A binder for this site on the triacylglycerol lipase from Panagrolaimus faced a mixed chemical problem. Aromatic side chains lay among acidic and basic ones, much of the surface was loop, and any polar group that gave up water on binding would need a suitable partner in return.

Target sequence: MQIKIRRLIEAVYNYTDSKVDIIAHSLGAAVSRKAILGGKCVDTNETIGDPLTFMIDTFISLAGVAYGAESCPIFLESCNEKNGFNCKSGFIHDINAPNYRYEGDYSYYIYSNDDLIIGKNCCGHFCPELKNATDKSEHNDQNHLTIVSKTIEIQYTMLTEHFVIKDEQKDPK

Starting nanobody (VHH): QVQLQESGGGLVQAGGSLRLSCAASGSILRIGTTTWYRQAPGKQREWVATMLYDGNIQYASSVEGRFTLSRDNAKNTVYLQMNSLKPEDTAVYYCNLSRFKIRYWGQGTQVTVSS

Predicted complex (target, then binder):
């Protein structure tokens, strides 16, 4: 999966001669972060490649698995502690090991406090928190899926203006 | 309009050192991402190193430990210090600056490493 994502990033970057924007939902956020980071596969130690950070303008983690999912969500196929999305896994540790923003020039995370799939506490970390992010967008009353459609304008402004719209600037009721 | 000028290339023996400079017009280097590429004759352009937005640095595995990026904001210049040079480092080195989605290129500086 990471290799295919890397090839797509490289193809878009080279074809457009422009940095790439990425919006990644749920577990796609974790897989995409590893694709950008590169290095070696956690379980096989096979080489993935050098970092692709220089190709990325804006990375958005949309209801993303950053530090894991609090309880192994029923839509995930694996919660193992090696290459799974459990907060204790080697994979989750690997993508959070760098102490700097590697996902692109700008990085954001969008989450809902009422997202029961991702949860809040992942081994003492906030599950959806993207380490060293540029900024964040916090919401309530959205689930793991509705957050996607509800935040389209916020996503757009992150990509085009590198700015986070605050709650009072959202669409009126 | 931003212009980039690379300098510091030349001929050096294997094991030697060179320092490349990338000077920009205006004060744009501190607010963008600066990337060095190189291209040997008949080969594809190769990523060498990037100074990220926040000042963190990434190197290609082929040069890590030998090359060092630095920035002098007062001179609006990024430097690539190349130590322990090898014949395979022979290439034209290009500086690239990107701010948002706009990329600016220099003309390149030749580095030749003799054995």
């Amino acid at each position: 999966m990471q290799i295919k994502i890397r090839r797509l990033i490289e193809a878009v970057y080279n074809y457009t001669d422009s940095k790439v924007d990425i919006i990644a939902h749920s577990l796609g956020a974790a897989v995409s972060r590893k694709a950008i980071l590169g290095g070696k596969c956690v379980d096989t130690n096979e080489t993935i490649g050098d970092p692709l950070t220089f190709m990325i303008d804006t990375f958005i983690s949309l209801a993303g698995v950053a530090y894991g999912a609090e309880s192994c969500p029923i839509f995930l196929e694996s919660c193992n502690e090696k290459n799974g999305f459990n907060c204790k896994s080697g994979f989750i540790h690997d993508i959070n090991a760098p102490n700097y923003r590697y996902e692109g020039d700008y990085s954001y995370y969008i989450y809902s406090n009422d997202d029961l799939i991702i949860g809040k506490n992942c081994c003492g970390h906030f599950c959806p928190e993207l380490k060293n992010a540029t900024d964040k967008s916090e919401h309530n009353d959205q689930n793991h899926l509705t957050i996607v459609s509800k935040t389209i304008e916020i996503q757009y402004t992150m990509l085009t203006e590198h700015f986070v719209i605050k709650d009072e600037q959202k669409d009126p009721k | 309009q931003v212009q980039l000028q690379e300098s510091g290339g030349g001929l050096v023996q294997a094991g030697g050192s060179l320092r490349l400079s990338c000077a920009a017009s205006g004060s744009i280097l501190r607010i963008g991402t600066t990337t060095w590429y190189r291209q040997a004759p008949g080969k594809q352009r190769e990523w060498v190193a990037t100074m990220l937005y926040d000042g963190n640095i990434q190197y290609a595995s082929s040069v890590e430990g030998r090359f060092t990026l630095s920035r002098d904001n007062a001179k609006n210049t990024v430097y690539l210090q190349m130590n322990s040079l090898k014949p395979e480092d022979t290439a034209v080195y290009y500086c690239n600056l990107s701010r948002f989605k706009i990329r600016y290129w220099g003309q390149g500086t030749q580095v030749t490493v003799s054995s």

Residues are numbered sequentially along each chain, not by an antibody scheme. All structures and outcomes here were computed, and none was measured in a laboratory.

At the start, the binder's framework residues Y37 and W47 and its CDR2 residue T50 lay against target F54. The rest of CDR2 reached target P51, T53, Y100, D105 and Y106, while CDR3 met a charged patch that included target D17, K19, D21 and D57. Each step mutated the best design so far, called the template. Mutations always refer to the binder.

## Step 1: K101N

The modeled complex suggested that K101N, in CDR3, loosened binding relative to the template. The lysine had formed salt bridges with target D21 and D57. Asparagine still touched D57, and it packed on target K19 and hydrogen-bonded to its backbone, but a neutral amide probably could not replace a positive charge between two carboxylates. The lysine stayed.

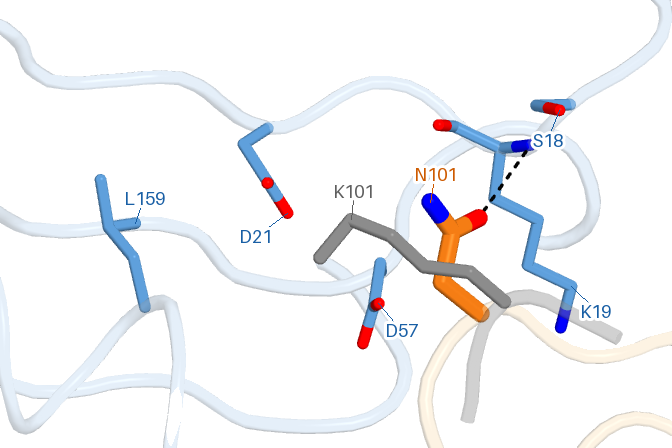
K101N near target K19, D21 and D57, with the old side chain in gray, the new one in orange and target residues in blue. Dashes in these pictures mark polar contacts in a single prediction; the discussion ignores those that don't recur across predictions.

## Step 2: T50Y

Under T50Y, predicted binding was much worse. The threonine had rested against target F54, whereas the tyrosine variant gave no reliable pose, so its contacts could not be read. The ring may have been too large for the space. The template was kept.

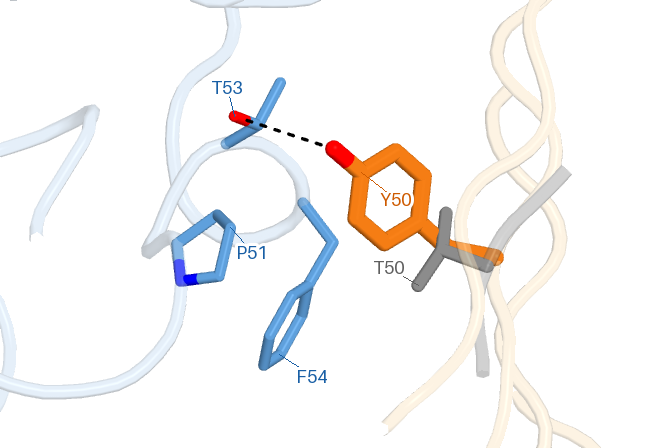
T50Y with target P51, T53 and F54.

## Step 3: N56V

Relative to the template, N56V in CDR2 was predicted to favor complex formation. Both side chains packed on target Y100, but valine offered a nonpolar surface, plausibly a better match for an aromatic ring. Nearby, binder D54 gained a salt bridge with target R101, while binder L52 lost touch with target Y100. This variant became the template.

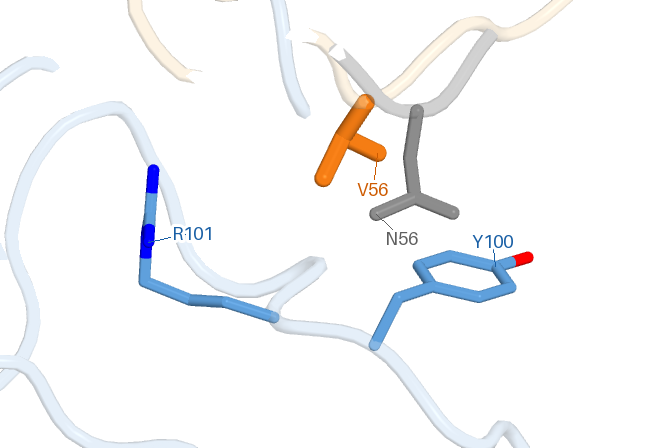
N56V with target Y100 and R101.

## Step 4: T50D+Y53E

The CDR2 variant T50D+Y53E was expected to bind far worse. Aspartate only grazed target F54. Glutamate gave up the tyrosine's packing on target D105 and Y106 for a salt bridge with target R101, while binder D54 lost its own bridge to that arginine. One ion pair had thus replaced another at the expense of packing, though the two mutations' shares could not be separated. Neither was kept.

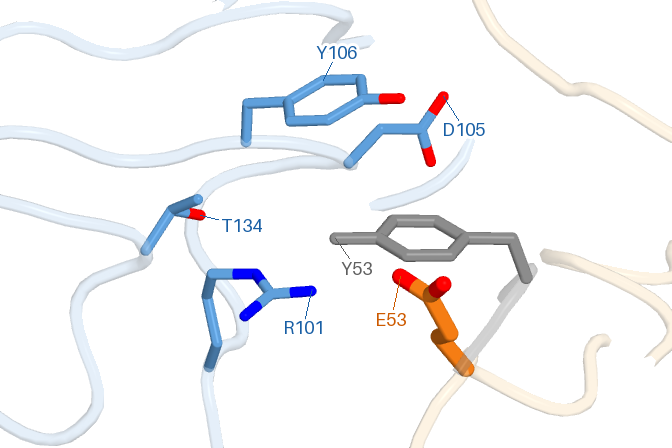
Y53E with target R101, D105 and Y106.

## Step 5: T33S+F100S

Taken as a pair, T33S+F100S was predicted to bind more tightly than the template. In CDR1, serine preserved the threonine's hydrogen bond to target D105. In CDR3, the phenylalanine's packing on target H162 disappeared without a steady replacement, and binder S98 lost its hydrogen bond to target K19. These contacts did not explain the gain, and neither mutation could be credited alone. Both were carried forward.

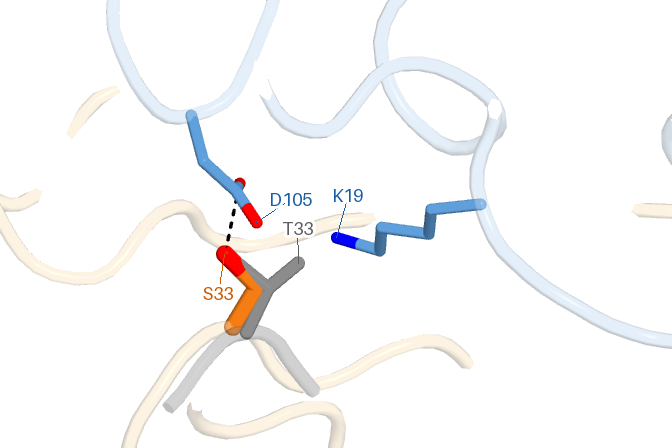
T33S with target K19 and D105.

## Step 6: T50S+D54I

Set against the template, T50S+D54I came out inferior in predicted binding. Serine, lacking threonine's methyl group, hardly reached target F54. Isoleucine, also in CDR2, gave up the salt bridge with target R101 and found no lasting partner. Binder Y53 and Q58 lost packing too. Either mutation could have contributed, and both were dropped.

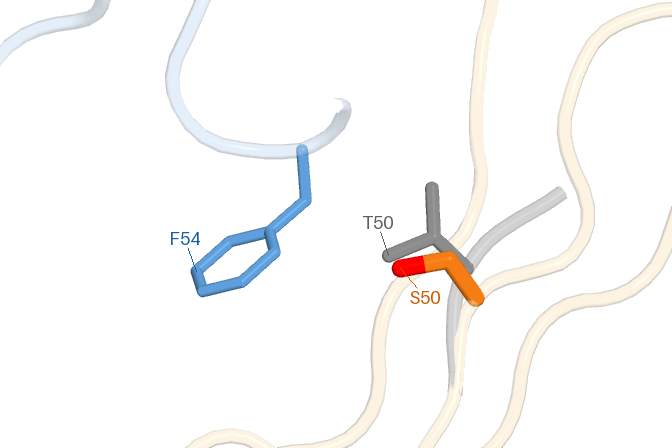
T50S beside target F54.

## Step 7: T50F

The model suggested that T50F greatly loosened binding. Phenylalanine touched target T53 as well as F54, but binder Q58 lost its packing on target P51 and T53 and its hydrogen bond to T53, meeting target Y100 instead. The ring seemed to gain contact by displacing a well-placed neighbor. The threonine stayed.

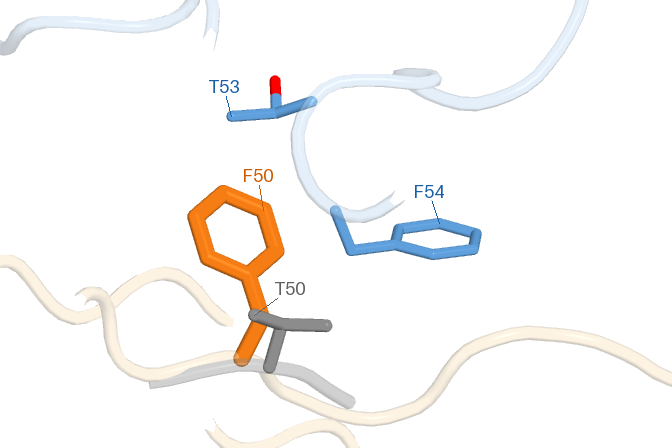
T50F with target T53 and F54.

## Step 8: Y53F

Under Y53F, predicted binding was essentially unaffected. The tyrosine had packed on target R101, D105 and Y106 and hydrogen-bonded to the D105 backbone, while phenylalanine held no consistent contact. New hydrogen bonds from binder S33 to target K19 and from the binder K101 backbone to target D57 may have compensated, or the tyrosine's contacts may have been worth little. The template was unchanged.

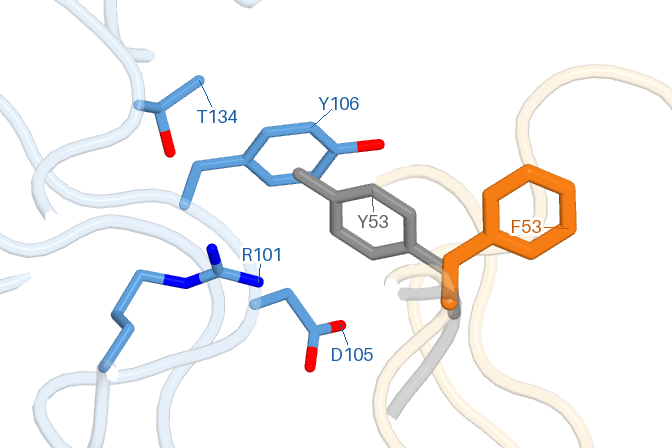
Y53F with target R101, D105 and Y106.

## Step 9: L52N

Compared with the template, L52N in CDR2 appeared in the model to disfavor complex formation. Leucine had packed on target T53, whereas asparagine merely brushed target R101. Binder S33 switched its hydrogen bond from target D105 to K19, and binder Y53 gained one to target R101. These polar contacts apparently did not repay the lost nonpolar packing, and leucine was retained.

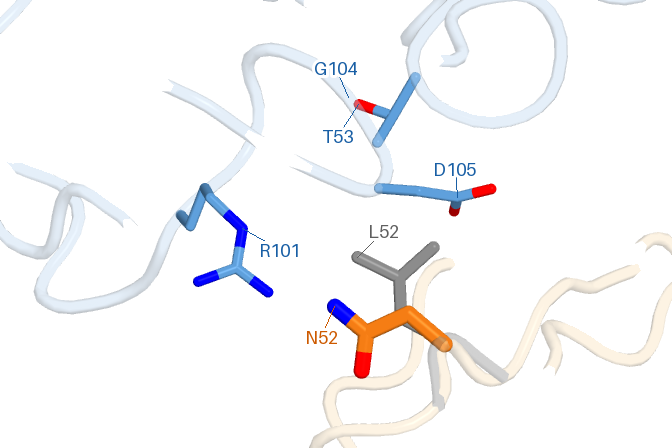
L52N with target T53, R101, G104 and D105.

## Step 10: D54I+Q58N

The D54I+Q58N variant was predicted to bind much worse. In the template, the aspartate paired with target R101, and the glutamine packed on target P51 and T53 and hydrogen-bonded to T53. Removing a charge and shortening an amide may have undone two CDR2 anchors at once, but no trustworthy pose emerged to show it. Both mutations were discarded.

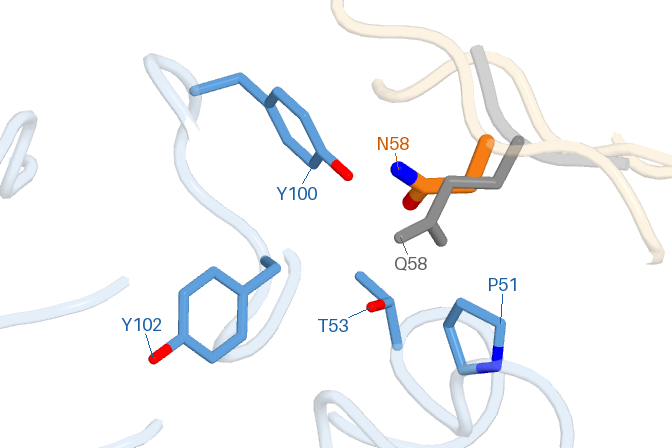
Q58N with target P51, T53 and Y100.

## Step 11: D54V

Taken alone, D54V was expected to bind far less tightly than the template. Valine could not form the salt bridge with target R101 and made no stable contact, and binder Y53 slipped off target Y106. Together with the two isoleucine variants, this suggested that the position needed its negative charge. The aspartate stayed.

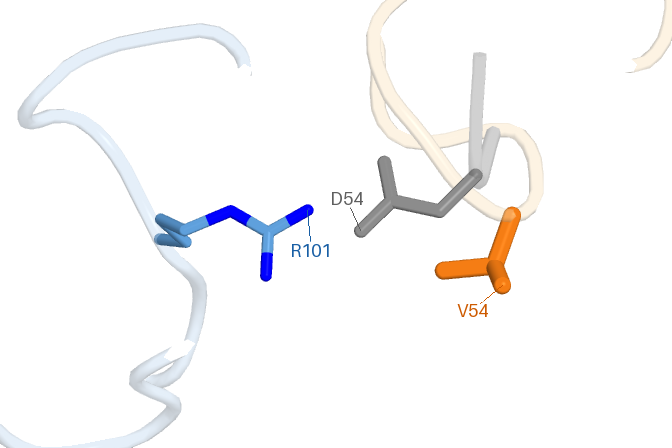
D54V beside target R101.

## Step 12: L52Q+K101R

When L52Q+K101R was set against the template, its computed binding was inferior. Arginine reproduced the lysine's contacts, including salt bridges with target D21 and D57 and a hydrogen bond to the target L159 backbone. Glutamine traded packing on target T53 for a hydrogen bond to the target G104 backbone, and binder Q58 lost contacts with target P51 and T53. The resemblance to L52N cast suspicion on position 52, though arginine was not tested alone. Neither mutation was kept.

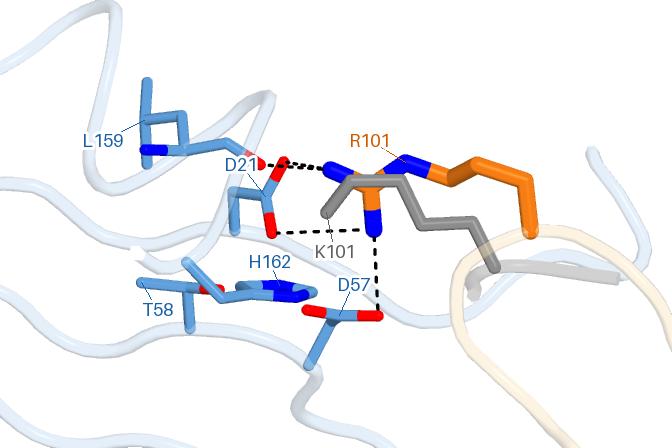
K101R with target D21, D57 and L159.

## Step 13: R103Y

The modeled complex indicated that R103Y, in CDR3, tightened binding. Arginine had formed a salt bridge with target D17 and hydrogen bonds to the D17 backbone and target Y13. Tyrosine instead lay against target S18 and K19 and hydrogen-bonded to the K19 backbone, while binder S98 regained its bond to K19. A neutral ring probably suited the lysine's long aliphatic stretch and avoided placing another positive charge nearby. This variant became the template.

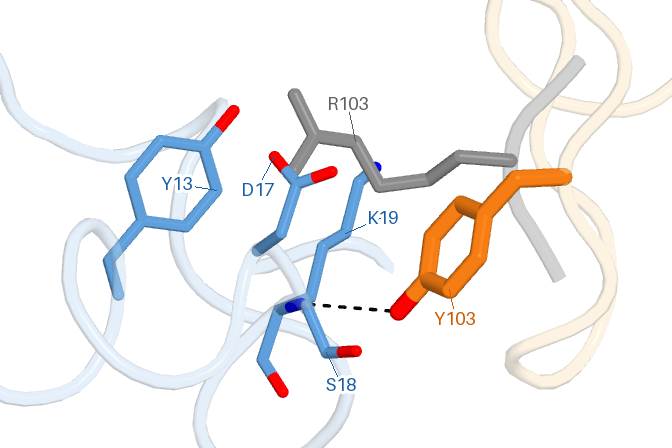
R103Y with target Y13, D17, S18 and K19.

## Step 14: T35V+T50D

Under T35V+T50D, predicted binding was far worse. Valine in CDR1 packed on target F54, which threonine 35 had scarcely reached, and the aspartate also touched that ring. Elsewhere, binder framework residue R45 lost a salt bridge with target D17. Burying a carboxylate against an aromatic face was a likely cost, consistent with step 4, but the valine's own effect remained unknown. The template stood.

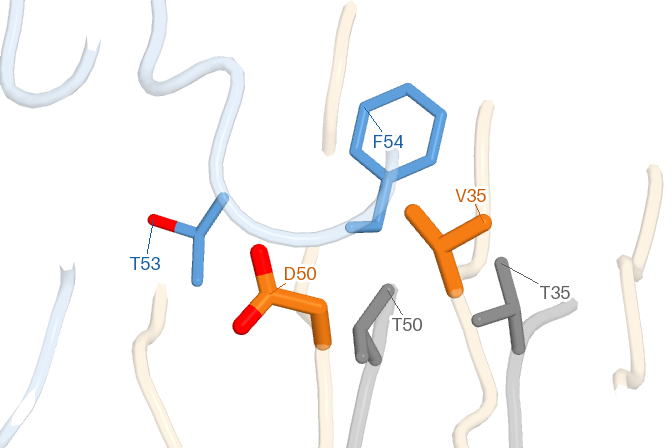
T35V+T50D with target T53 and F54.

## Step 15: T50F

Relative to the template, which now carried Y103, T50F was predicted to strongly disfavor complex formation. The ring again added target T53 to the contact with F54, and binder T35 also reached F54. However, binder W47 and Q58 both came off target P51, and Q58 lost its hydrogen bond to target T53. Crowding again seemed the likely cause, and the mutation was dropped.

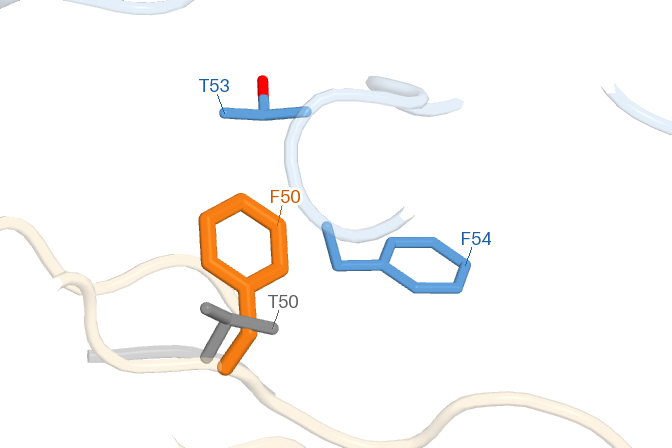
T50F beside target T53 and F54.

## Step 16: T50F+Y53F

The T50F+Y53F variant was expected to bind much worse. Binder F53 packed on target D105 and Y106, where the tyrosine had met R101 and Y106. Binder F50 touched target T53 and F54, while binder W47 lost target P51 and binder Q58 lost target T53. Since T50F had been damaging alone and Y53F neutral on an earlier template, position 50 was probably responsible. Neither was carried forward.

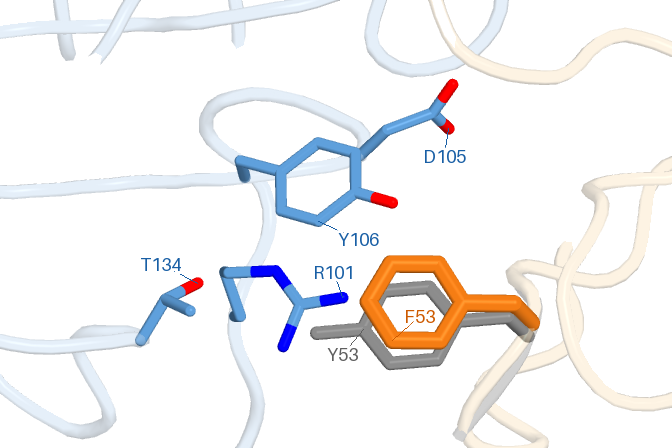
Y53F near target R101, D105 and Y106.

## Step 17: S98Q

On its own, S98Q in CDR3 was predicted to bind far less tightly than the template. Glutamine kept the serine's hydrogen bond to target K19, packed on that residue and added a bond to target D57. The richer contacts did not account for the loss, although fitting a longer polar side chain may have carried a cost. The serine stayed.

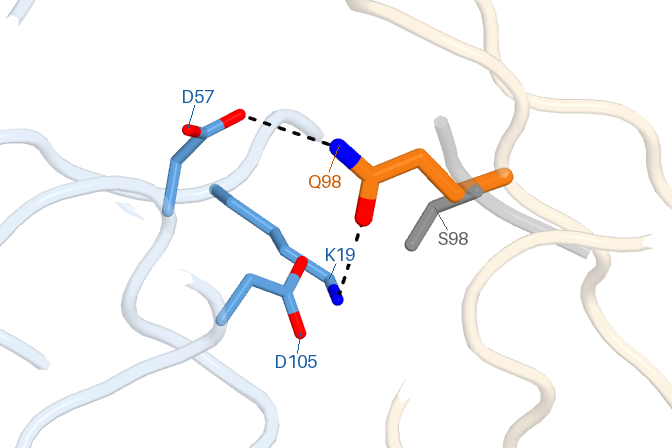
S98Q with target K19, D57 and D105.

## Step 18: L52N

Set against the template carrying Y103, L52N proved inferior in modeled binding. As in step 9, packing on target T53 gave way to a glancing contact with target R101. Binder Y53 gained hydrogen bonds to R101 and the target D105 backbone, but these again seemed a poor exchange for the leucine, which was retained.

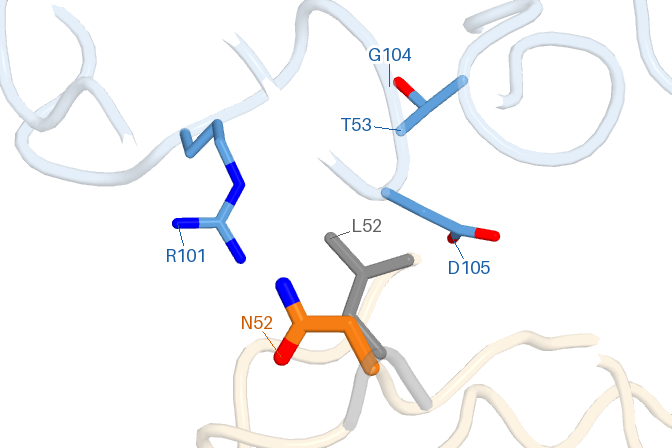
L52N near target T53, R101, G104 and D105.

## The resulting design

The best design was the template from step 13, carrying T33S+N56V+F100S+R103Y. It had a confidently modeled interface and was predicted to bind far better than the starting nanobody. In this model, binder S100 also hydrogen-bonded to target H162.

Final sequence: QVQLQESGGGLVQAGGSLRLSCAASGSILRIGSTTWYRQAPGKQREWVATMLYDGVIQYASSVEGRFTLSRDNAKNTVYLQMNSLKPEDTAVYYCNLSRSKIYYWGQGTQVTVSS

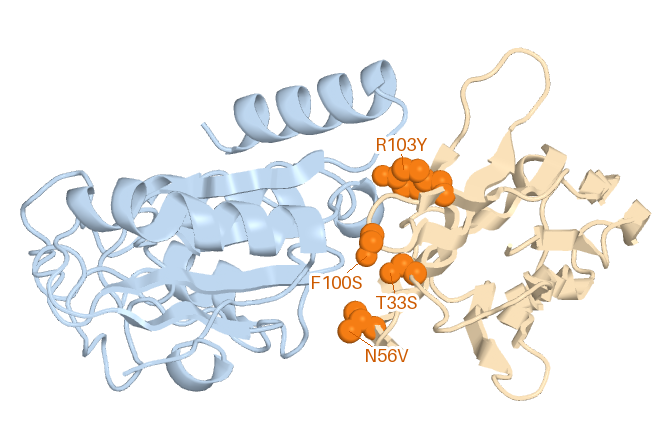
The final complex, with the target in pale blue, the binder in pale orange and side chains that differ from the start as orange spheres.

## What the predictions favored

The predictions favored a close fit around target P51, T53 and F54, supplied by binder Y37, W47, T50, L52 and Q58. Position 50 did best as threonine, and every variant with an aromatic ring, aspartate or serine there fell behind, although the last two were tried only in pairs. Nonpolar side chains were preferred at binder position 52, where leucine met target T53, and at 56, where valine met target Y100.

Charge was favored at two places: an acid at binder position 54 for target R101, and a base at 101 for target D21 and D57. Beside target K19, the preferred arrangement was tyrosine at binder position 103 and a small serine at 98. Serines at binder positions 33 and 100 were favored as a pair, and position 53 tolerated the loss of its hydroxyl.

The changes to avoid were bulk or charge at binder position 50, polar amides at 52, aliphatic replacements at 54, glutamine at 98 and loss of the charge at 101. Extra contacts alone did not improve predicted binding, and they were least promising when they pulled binder W47 or Q58 away from target P51 and T53.